Mutations in a minibinder against a gluconate 2-dehydrogenase subunit 3 family protein

A tyrosine on one of the target's helices lay in the middle of the binding site, with a second tyrosine one turn away. The target was a gluconate 2-dehydrogenase subunit 3 family protein from Chloroflexota, possibly a single domain of it, and the binder was an 84-residue minibinder. All structures were computed, and every effect on binding is a prediction from those models rather than a measurement.

Target sequence: MKTLSKTNSDTLAVIADLIIPREGTLPSPTDINIVEHIDDSISRTPRLIRLFVEGLKDIEGKDFLILKEKEQIDFLEKYESSHNLFFNELIRHTYNGYYTNPMVIKAIGMTGLPPQPTGYDLEQGENFKLLEKVRDRGQIWRNP

Starting binder sequence: MSEKITYEELLEILKEKRKNLKENEVGVIFLDLKDKEGNKLNLFVFFSKDKIEFRLFKRIGEPSKAFTPKEVKEILKKFALILS

In silico complex, binder last:
């Protein structure tokens, strides 16, 4: 692990499997090493490192890991509403890592070729730049 | 701050992002949405050269499901992009 401690990693693994529960024959997030993906994806962004390390430490300090699964789900639902910024990043990074994983891509049929995960842009800013270009093209066609 | 986008505008964004994809690549667009009451949704748009799949995070402990274009249209009518 580049940034996450062992206890952070254990906590994150449990959380990821609750964000994307096992579905039929699809692998779980932990089956595809989601924690290693997330650790790598945050490792270059100090804001994300602090957000994940501090958030996971806070959850650990509340005895999350010794709770039964139903109690873990209830805990996380409450935690989401009071820690929205951190929880949004948990969801984003879990979904991005899972659905761009080669085993998952193949299993859901996203491509007929051996998959290559790209992990494209997770930030809203680039989507707005593209939206502006789309809207500007409509205006441009009316110009001489 | 929030701003509505139409389904058609989303498709134009996807068209642009898909132009540069290689045959074996998969991309993602993440949309943070809220309605007028402040209820939040996380909409994920996964795409390859051949396929677009919409998935929604609803709640902890529930598997996500793929959403149809019609369902996404309805979501985008009710919910706006969070701009920050």
């Amino acid at each position: 692990m580049k940034t996450l401690s062992k206890t952070n990693s254990d906590t994150l693994a449990v959380i990821a499997d609750l964000i994307i529960p096992r579905e039929g024959t699809l692998p779980s997030p932990t089956d595809i090493n989601i924690v290693e993906h997330i650790d790598d994806s945050i490792s270059r962004t100090p804001r994300l490192i602090r957000l994940f390390v501090e958030g996971l430490k806070d959850i650990e300090g509340k005895d999350f890991l010794i709770l039964k699964e139903k109690e873990q789900i209830d805990f996380l639902e409450k935690y989401e509403s009071s820690h929205n910024l951190f929880f949004n990043e948990l969801i984003r990074h879990t979904y991005n890592g899972y659905y761009t994983n080669p085993m998952v891509i193949k299993a859901i049929g996203m491509t007929g070729l051996p998959p290559q995960p790209t992990g494209y842009d997770l930030e809203q800013g680039e989507n707005f730049k593209l939206l502006e270009k789309v809207r500007d093209r409509g205006q441009i066609w009316r110009n001489p | 701050m929030s701003e509505k986008i139409t389904y058609e505008e989303l498709l134009e964004i996807l068209k642009e992002k898909r132009k540069n994809l290689k045959e074996n690549e998969v991309g993602v667009i993440f949309l943070d949405l809220k309605d007028k009451e402040g209820n939040k949704l996380n909409l994920f748009v996964f795409f390859s050269k051949d396929k677009i799949e919409f998935r929604l995070f609803k709640r902890i402990g529930e598997p996500s499901k793929a959403f149809t274009p019609k369902e996404v249209k309805e979501i985008l009518k009710k919910f706006a992009l969070i701009l920050s």

In the starting model, the binder's strands crossed the target helix bearing these tyrosines, Tyr95 and Tyr99. Its first helix lay along target Leu130 to Arg135, and its loops reached the surrounding surface. Each design added mutations to the binder that was the best design so far.

1. Binding was evaluated for G27A with F30L, which were predicted to hurt it. Both sat in the binder's second strand. Ala27, like the glycine, only grazed the target. Leu30 kept the phenylalanine's contact with target Arg92 and added a backbone hydrogen bond to target Gln124, but binder Phe44 lost Arg92 and binder Ser48 lost target Met110. The smaller side chain may have supported the neighboring strand less well, although the two mutations were not separated.

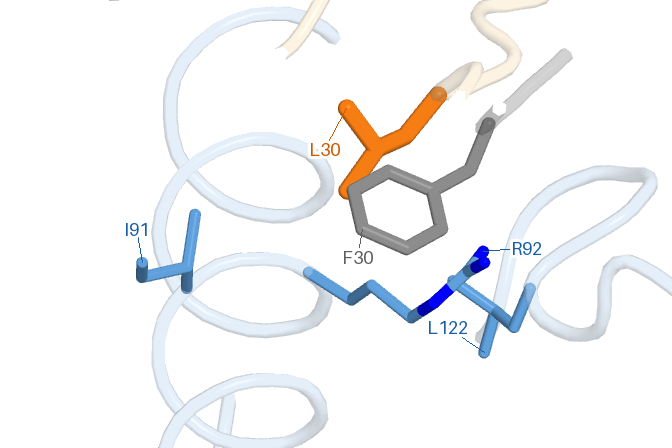
F30L is shown near target Ile91, Arg92 and Leu122, with the old side chain gray, the new one orange and target residues blue. Here and below, any dashes link polar atoms that lie close in one sampled model; the text counts only contacts that most of the models share.

2. Relative to the best design so far, E9R with G61A made the predicted interaction weaker. Glu9, in the binder's first helix, had formed a salt bridge with target Arg135, which a positive arginine could not replace. In a binder loop, Ala61 kept the glycine's backbone hydrogen bond to target Leu18 and also reached Ile19 and Ile73. The binder shifted, and its Phe44 left target Ile91. The charge reversal was a plausible cause, but crowding by the new methyl group could also have contributed.

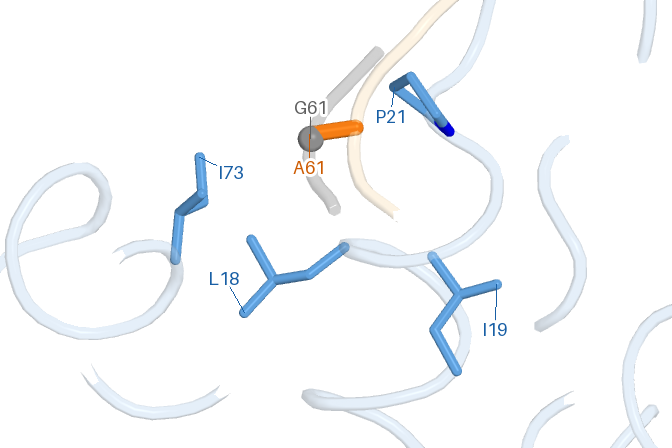
G61A is shown with target Leu18, Ile19, Pro21 and Ile73.

3. In the E53R/R55L variant, predicted recognition of the target was poorer than in the best design so far. In the binder's fourth strand, Arg55 had both lain against target Tyr99 and hydrogen-bonded to it, whereas leucine offered only nonpolar contact. Arg53 reached target Ile108, but the binder moved, and its Ser48 and Lys51 lost hydrogen bonds to the backbone of target Met110 and Ile108. The polar tip of Arg55 may have helped to position this edge of the sheet.

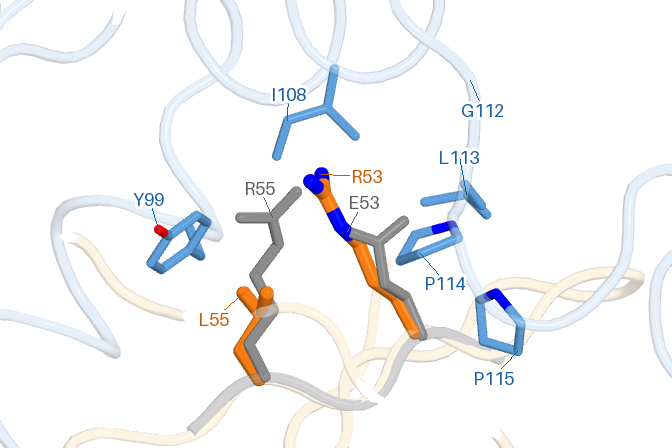
E53R and R55L are shown near target Tyr99 and Ile108, with the old binder laid onto the new pose.

4. The F57L/I60D variant's predicted binding fell far below that of the best design so far, and no reliable complex emerged. Binder Phe57, in the fourth strand, had contacted target Ile19, Ile91 and Tyr95, while Ile60 in the following loop had covered target Ile73, Leu76, Glu77 and Phe87. Leucine probably filled less of the first patch, and aspartate would have brought a negative charge to a largely nonpolar surface beside a glutamate.

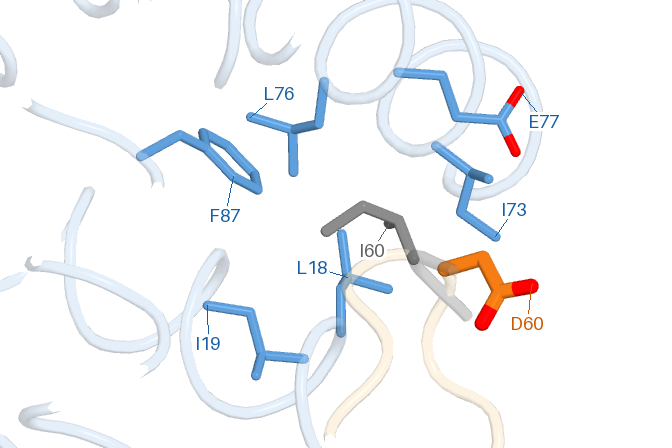
I60D is shown near target Ile73, Leu76, Glu77 and Phe87, with the variant laid onto the earlier pose.

5. F30Y with E62D weakened predicted binding. Binder Tyr30 rested against target Leu122 instead of Arg92, and Asp62, in a loop, remained as peripheral as the glutamate had been. The binder shifted, and its Phe44 lost target Ile91 and Arg92. The added hydroxyl may have been hard to accommodate without moving the sheet.

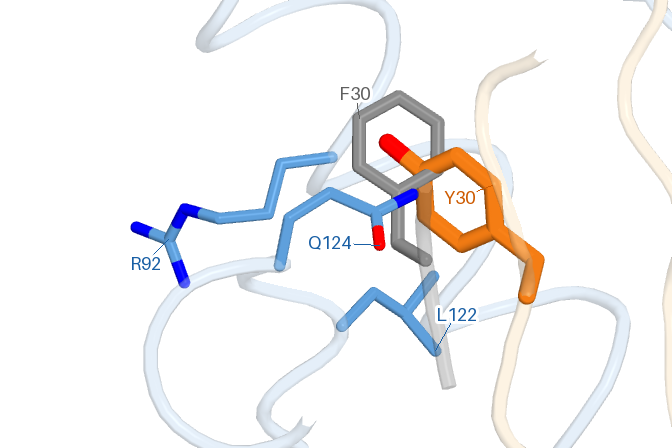
F30Y is shown with target Arg92, Leu122 and Gln124.

6. Binding was evaluated for E62F with P63E, which were predicted to hurt it severely, leaving no trustworthy placement of the binder. Both original loop residues had only brushed the target near Pro21, so their contacts did not explain the loss. A bulky ring and the removal of proline's rigidity may have reshaped the loop that held binder Ile60 and Gly61.

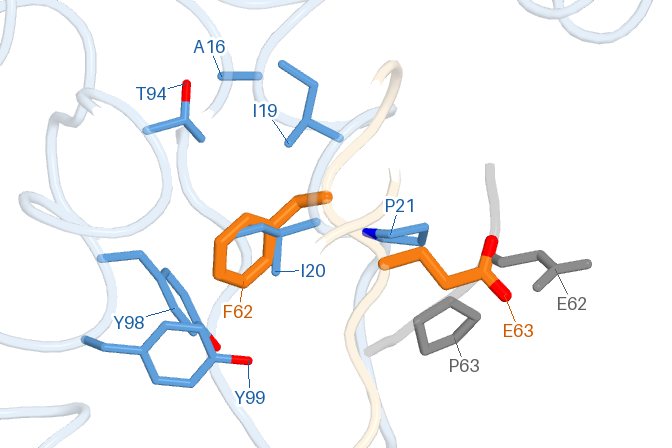
E62F and P63E are shown near target Ile19, Ile20, Pro21 and Tyr99, with the variant laid onto the earlier pose.

7. Relative to the best design so far, E9D with R55F made the modeled interaction weaker. Binder Asp9 preserved the salt bridge to target Arg135 and added contact with Leu131. Binder Phe55, however, met target Ile108 and gave up both the contact and the hydrogen bond with Tyr99. The binder shifted, again drawing its Phe44 away from target Ile91 and Arg92. Because the salt bridge survived, position 55 was the likelier cause.

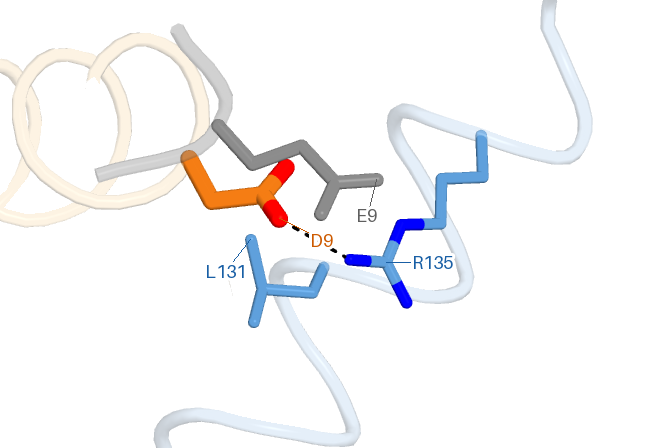
E9D is shown with target Leu131 and Arg135.

8. In the V26I/I60P variant, predicted recognition improved over the best design so far. Both mutations lay in binder loops. Ile26 kept valine's contacts with target Ile105 and Met110 and extended to Thr111 and Gly112, while its backbone hydrogen bond moved from target Thr118 to Leu113. Pro60 retained target Leu76 and Glu77 but released Ile73 and Phe87. The binder's first helix gained salt bridges, from Glu12 to target Arg137 and from Glu16 to target Lys133. Fuller nonpolar contact at 26 and a stiffer loop at 60 could each have helped. Both mutations were carried forward.

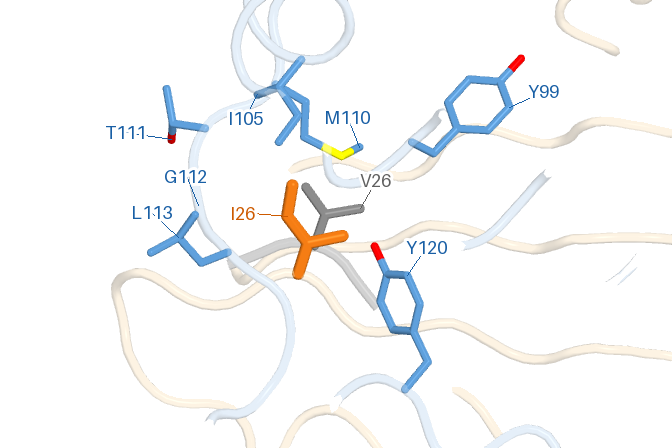
V26I is shown with target Ile105, Met110, Thr111, Gly112 and Leu113.

9. The F57Y/E62D variant's predicted binding outperformed the best design so far. Binder Tyr57 kept the ring against target Ile19, Ile91 and Tyr95, lost Phe87, and formed a hydrogen bond with Glu80. A nonpolar patch with a carboxylate at its rim suits tyrosine well. Binder Asp62 still made little contact, although nearby Ser64 gained a hydrogen bond to the backbone of target Pro21. Since E62D had also appeared in the weaker design 5, the tyrosine was the more plausible source of the gain, though it was not tested alone. Both mutations were carried forward.

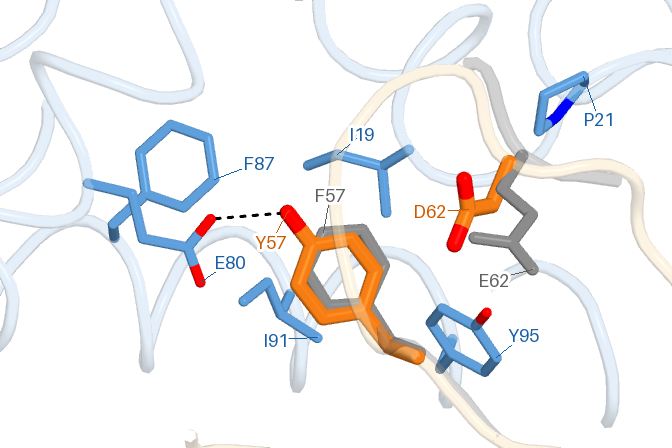
F57Y and E62D are shown with target Ile19, Pro21, Glu80, Ile91 and Tyr95.

10. R55F with S84N weakened predicted binding. By this stage, binder Arg55 lay against target Tyr95 and Tyr99, hydrogen-bonded to Tyr99 and formed a salt bridge with target Glu23. Phenylalanine kept contact with both rings and reached target Met110, but could make neither polar interaction. Asn84, at the binder's C terminus, only skimmed target Gln124, which pointed to position 55 as the main cause.

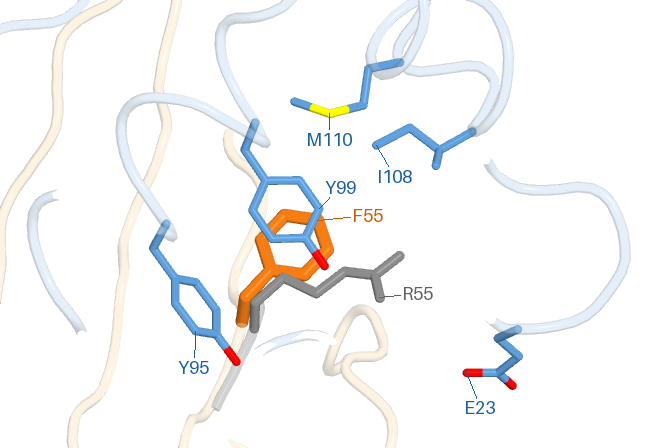
R55F is shown with target Glu23, Tyr95, Tyr99, Ile108 and Met110.

11. Binding was evaluated for N20E with R55F, which were predicted to hurt it. Glu20, in the binder's first helix, came only marginally near target Tyr120. Binder Phe55 contacted target Tyr95, Tyr99 and Ile108, again without the arginine's salt bridge or hydrogen bond. The same outcome with different accompanying mutations suggested that nonpolar contact could not replace those bonds.

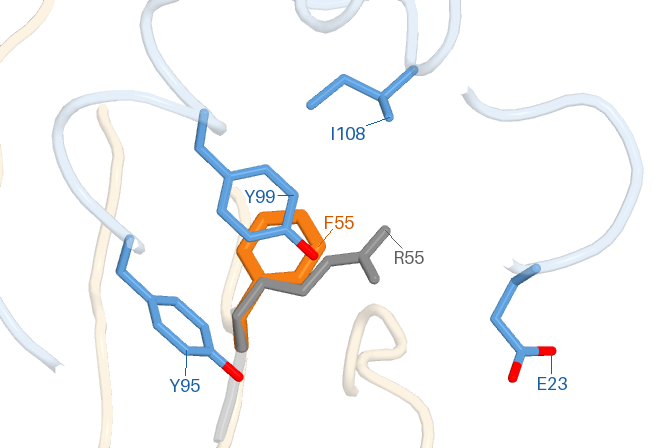
R55F is shown with target Glu23, Tyr95, Tyr99 and Ile108.

12. Relative to the best design so far, E9P with F47M made the predicted interaction much weaker. Binder Pro9 lost the glutamate's contact with target Leu131 and its salt bridge with Arg135. The binder shifted, and its Lys4, Glu12 and Glu16 lost links to the same target helix. Proline lacks a backbone NH and probably distorted the binder's helix as well as removing the charge. Binder Phe47, in the third strand, had had little target contact, but its replacement might have affected the fold.

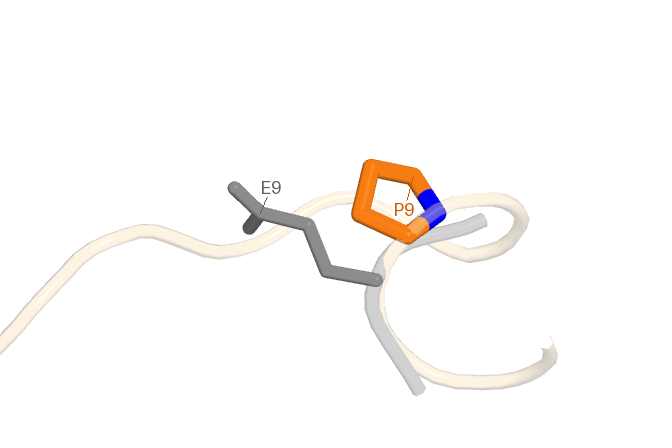
E9P is shown with the old binder laid onto the new pose and no target residue close enough to draw.

13. In the I26R/F46Y variant, predicted recognition was far poorer than in the best design so far. Binder Arg26 still reached target Ile105 and Met110 but lost Thr100, and it put a charge in a mostly nonpolar recess. In the binder's third strand, Phe46 had contacted target Tyr95, Asn96 and Tyr99. Tyr46 kept side-chain contact with Tyr99 and hydrogen-bonded to the backbone of Tyr95. The binder moved, and its Glu3 and Lys4 lost target Arg135. Either polar substitution could have unsettled a close fit.

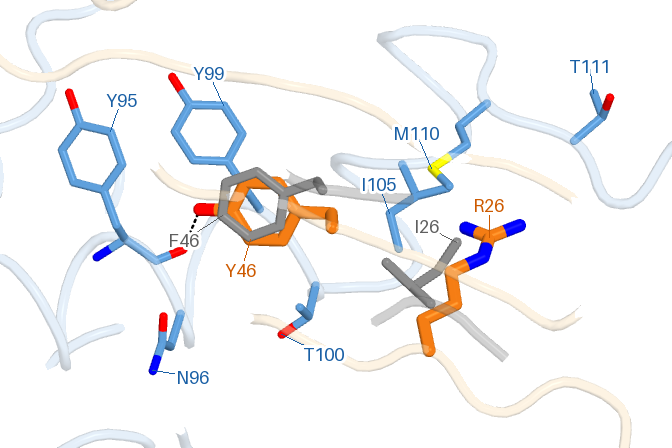
I26R and F46Y are shown with target Tyr95, Asn96, Tyr99, Thr100, Ile105 and Met110.

14. The I29V/F44H variant's predicted binding underperformed the best design so far by a wide margin. Phe44, in the binder's third strand, had spanned target Ile91, Arg92 and Tyr95. His44 lost Arg92 and hydrogen-bonded to Tyr95, but the binder adopted a different pose, in which its second-strand Val29 met target Trp141. The smaller, more polar ring may have been unable to hold the original arrangement.

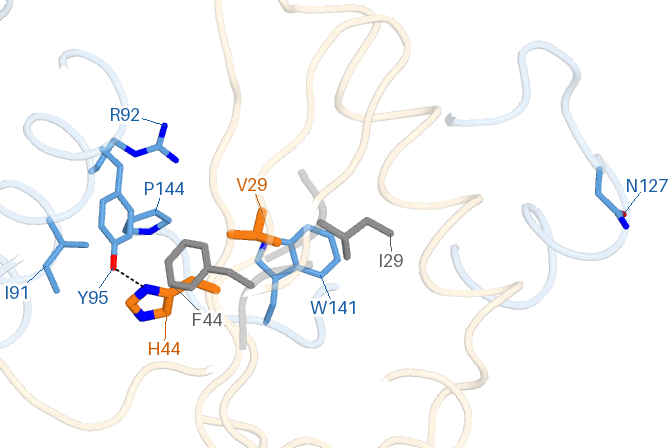
F44H and I29V are shown with target Ile91, Arg92, Tyr95 and Trp141.

15. G61I with I82D greatly weakened predicted binding, and the complex could not be modeled with confidence. Binder Gly61 had lain close enough to target Leu18 for a hydrogen bond between backbones, probably leaving little room for a branched side chain. Ile82, in the binder's last strand, had made no consistent target contact, so aspartate there may instead have destabilized the binder itself.

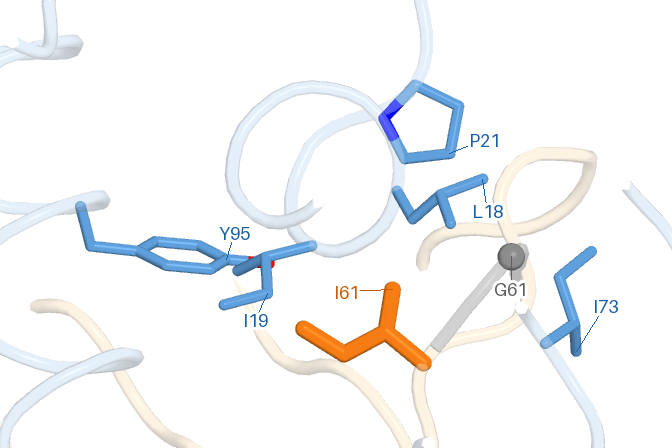
G61I is shown near target Leu18, Ile19, Pro21 and Ile73, with the variant laid onto the earlier pose.

16. Binding was evaluated for N24G with P60I, which were predicted to hurt it severely. In a binder loop, Asn24 had contacted target Leu113 and Gln116, with a backbone hydrogen bond to Gln116. Glycine made only a backbone hydrogen bond to Leu113. The restored binder Ile60 covered more of the target than proline had, adding Leu18, Ile73 and Phe87, yet binder Phe44 lost target Ile91 and Arg92 and binder Phe46 lost target Tyr95. Extra contact at the edge may have come at the expense of the center.

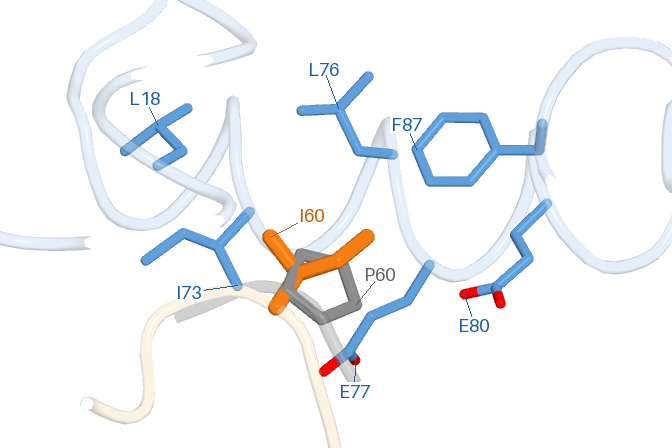
P60I is shown with target Leu18, Ile73, Leu76, Glu77 and Phe87.

17. Relative to the best design so far, F30P with Y57V made the predicted interaction much weaker, with no dependable binding mode. Binder Phe30 had contacted target Arg92 and Leu122 and formed a backbone hydrogen bond with Asn127. Proline would remove that ring and probably disrupt the strand. Valine at binder position 57 was likely too short to cover target Ile19, Ile91 and Tyr95, and it had no hydroxyl for Glu80.

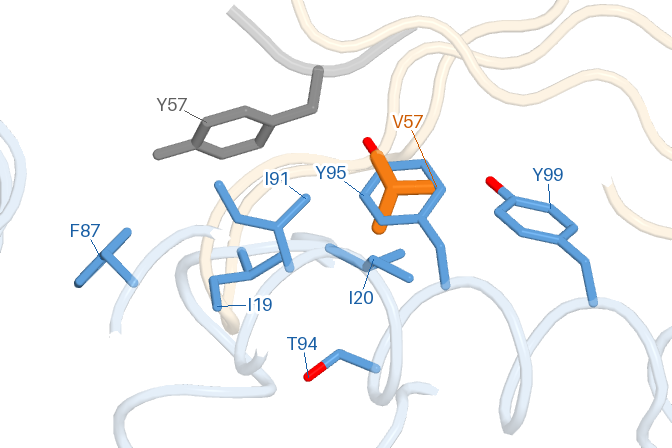
Y57V is shown near target Ile19, Phe87, Ile91 and Tyr95, with the variant laid onto the earlier pose.

18. In the N24G/K51I variant, predicted recognition was poorer than in the best design so far. Binder Gly24 lost the asparagine's hold on target Gln116 and only grazed Leu113 and Pro114. In another binder loop, Ile51 kept contact with target Met110 but could not replace the lysine's hydrogen bond to the backbone of Ile108. The decline was milder than in design 16, which shared N24G, suggesting that removing binder Pro60 had added to the loss there.

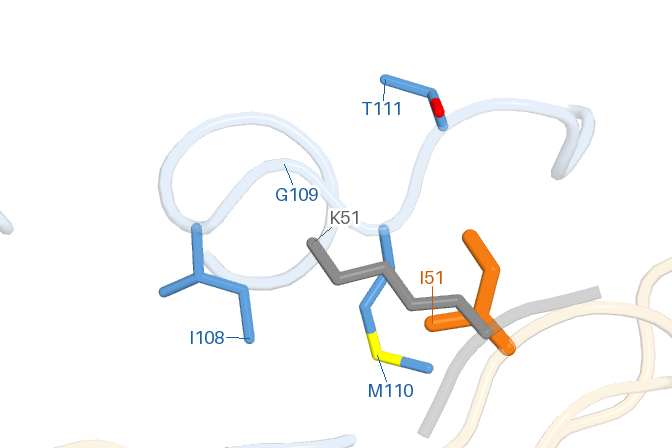
K51I is shown with target Ile108, Gly109, Met110 and Thr111.

19. The R55V/L83N variant's predicted binding fell far short of the best design so far. Binder Val55 touched target Tyr95 and Tyr99 but lacked the arginine's bonds to Glu23 and Tyr99. In the binder's last strand, Asn83 lost the leucine's nonpolar contact with target Phe128. Binder Lys4, Glu9 and Glu12 also lost contacts along that target helix. The large decline may have reflected the loosening of separate parts of the interface at once.

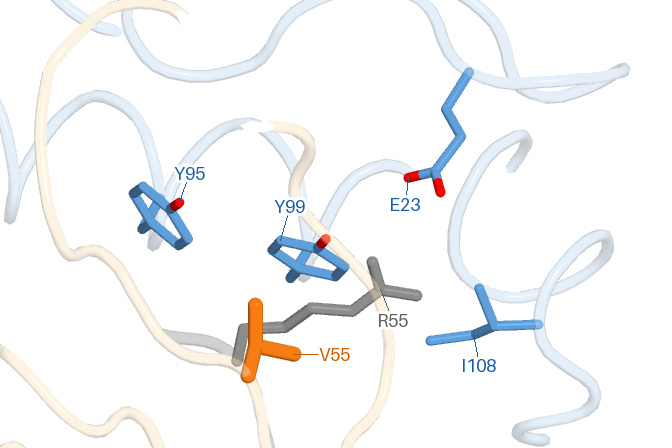
R55V is shown with target Glu23, Tyr95, Tyr99 and Ile108.

The best design overall was design 9, which carried V26I, F57Y, I60P and E62D. It was predicted to bind far better than the starting binder, and its interface was modeled with confidence.

Final binder sequence: MSEKITYEELLEILKEKRKNLKENEIGVIFLDLKDKEGNKLNLFVFFSKDKIEFRLYKRPGDPSKAFTPKEVKEILKKFALILS

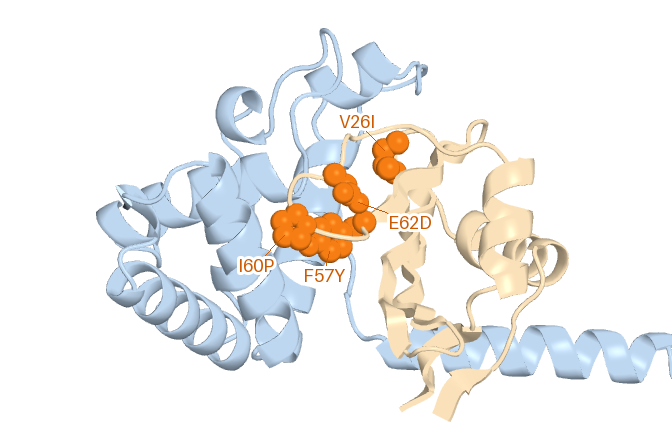
The final complex is shown with the target pale blue, the binder pale orange and the side chains that differ from the start as orange spheres.

Because mutations came in pairs, the preferences at single positions remained inferences. The predictions favored an aromatic center, with binder Phe30, Phe44 and Phe46 covering the target helix from Ile91 to Tyr99, and binder Tyr57 lying on target Ile19, Ile91 and Tyr95 while bonding to Glu80. They favored arginine at binder position 55, which combined contact with both target tyrosines and a salt bridge to target Glu23. Every design with a nonpolar residue there fared worse.

Around this center, the predictions favored isoleucine at binder position 26 against target Ile105 and Met110, proline at 60 against target Leu76 and Glu77, and glycine at 61 beside target Leu18. They also favored keeping an acidic residue at binder position 9 for target Arg135, Asn24 for target Gln116, Lys51 for the backbone of target Ile108, and Leu83 for target Phe128. They disfavored smaller replacements for the central rings, added hydroxyls at binder positions 30 and 46, charges at 26 and 60, bulk at 61 and 62, and proline within the contacting helix or strands.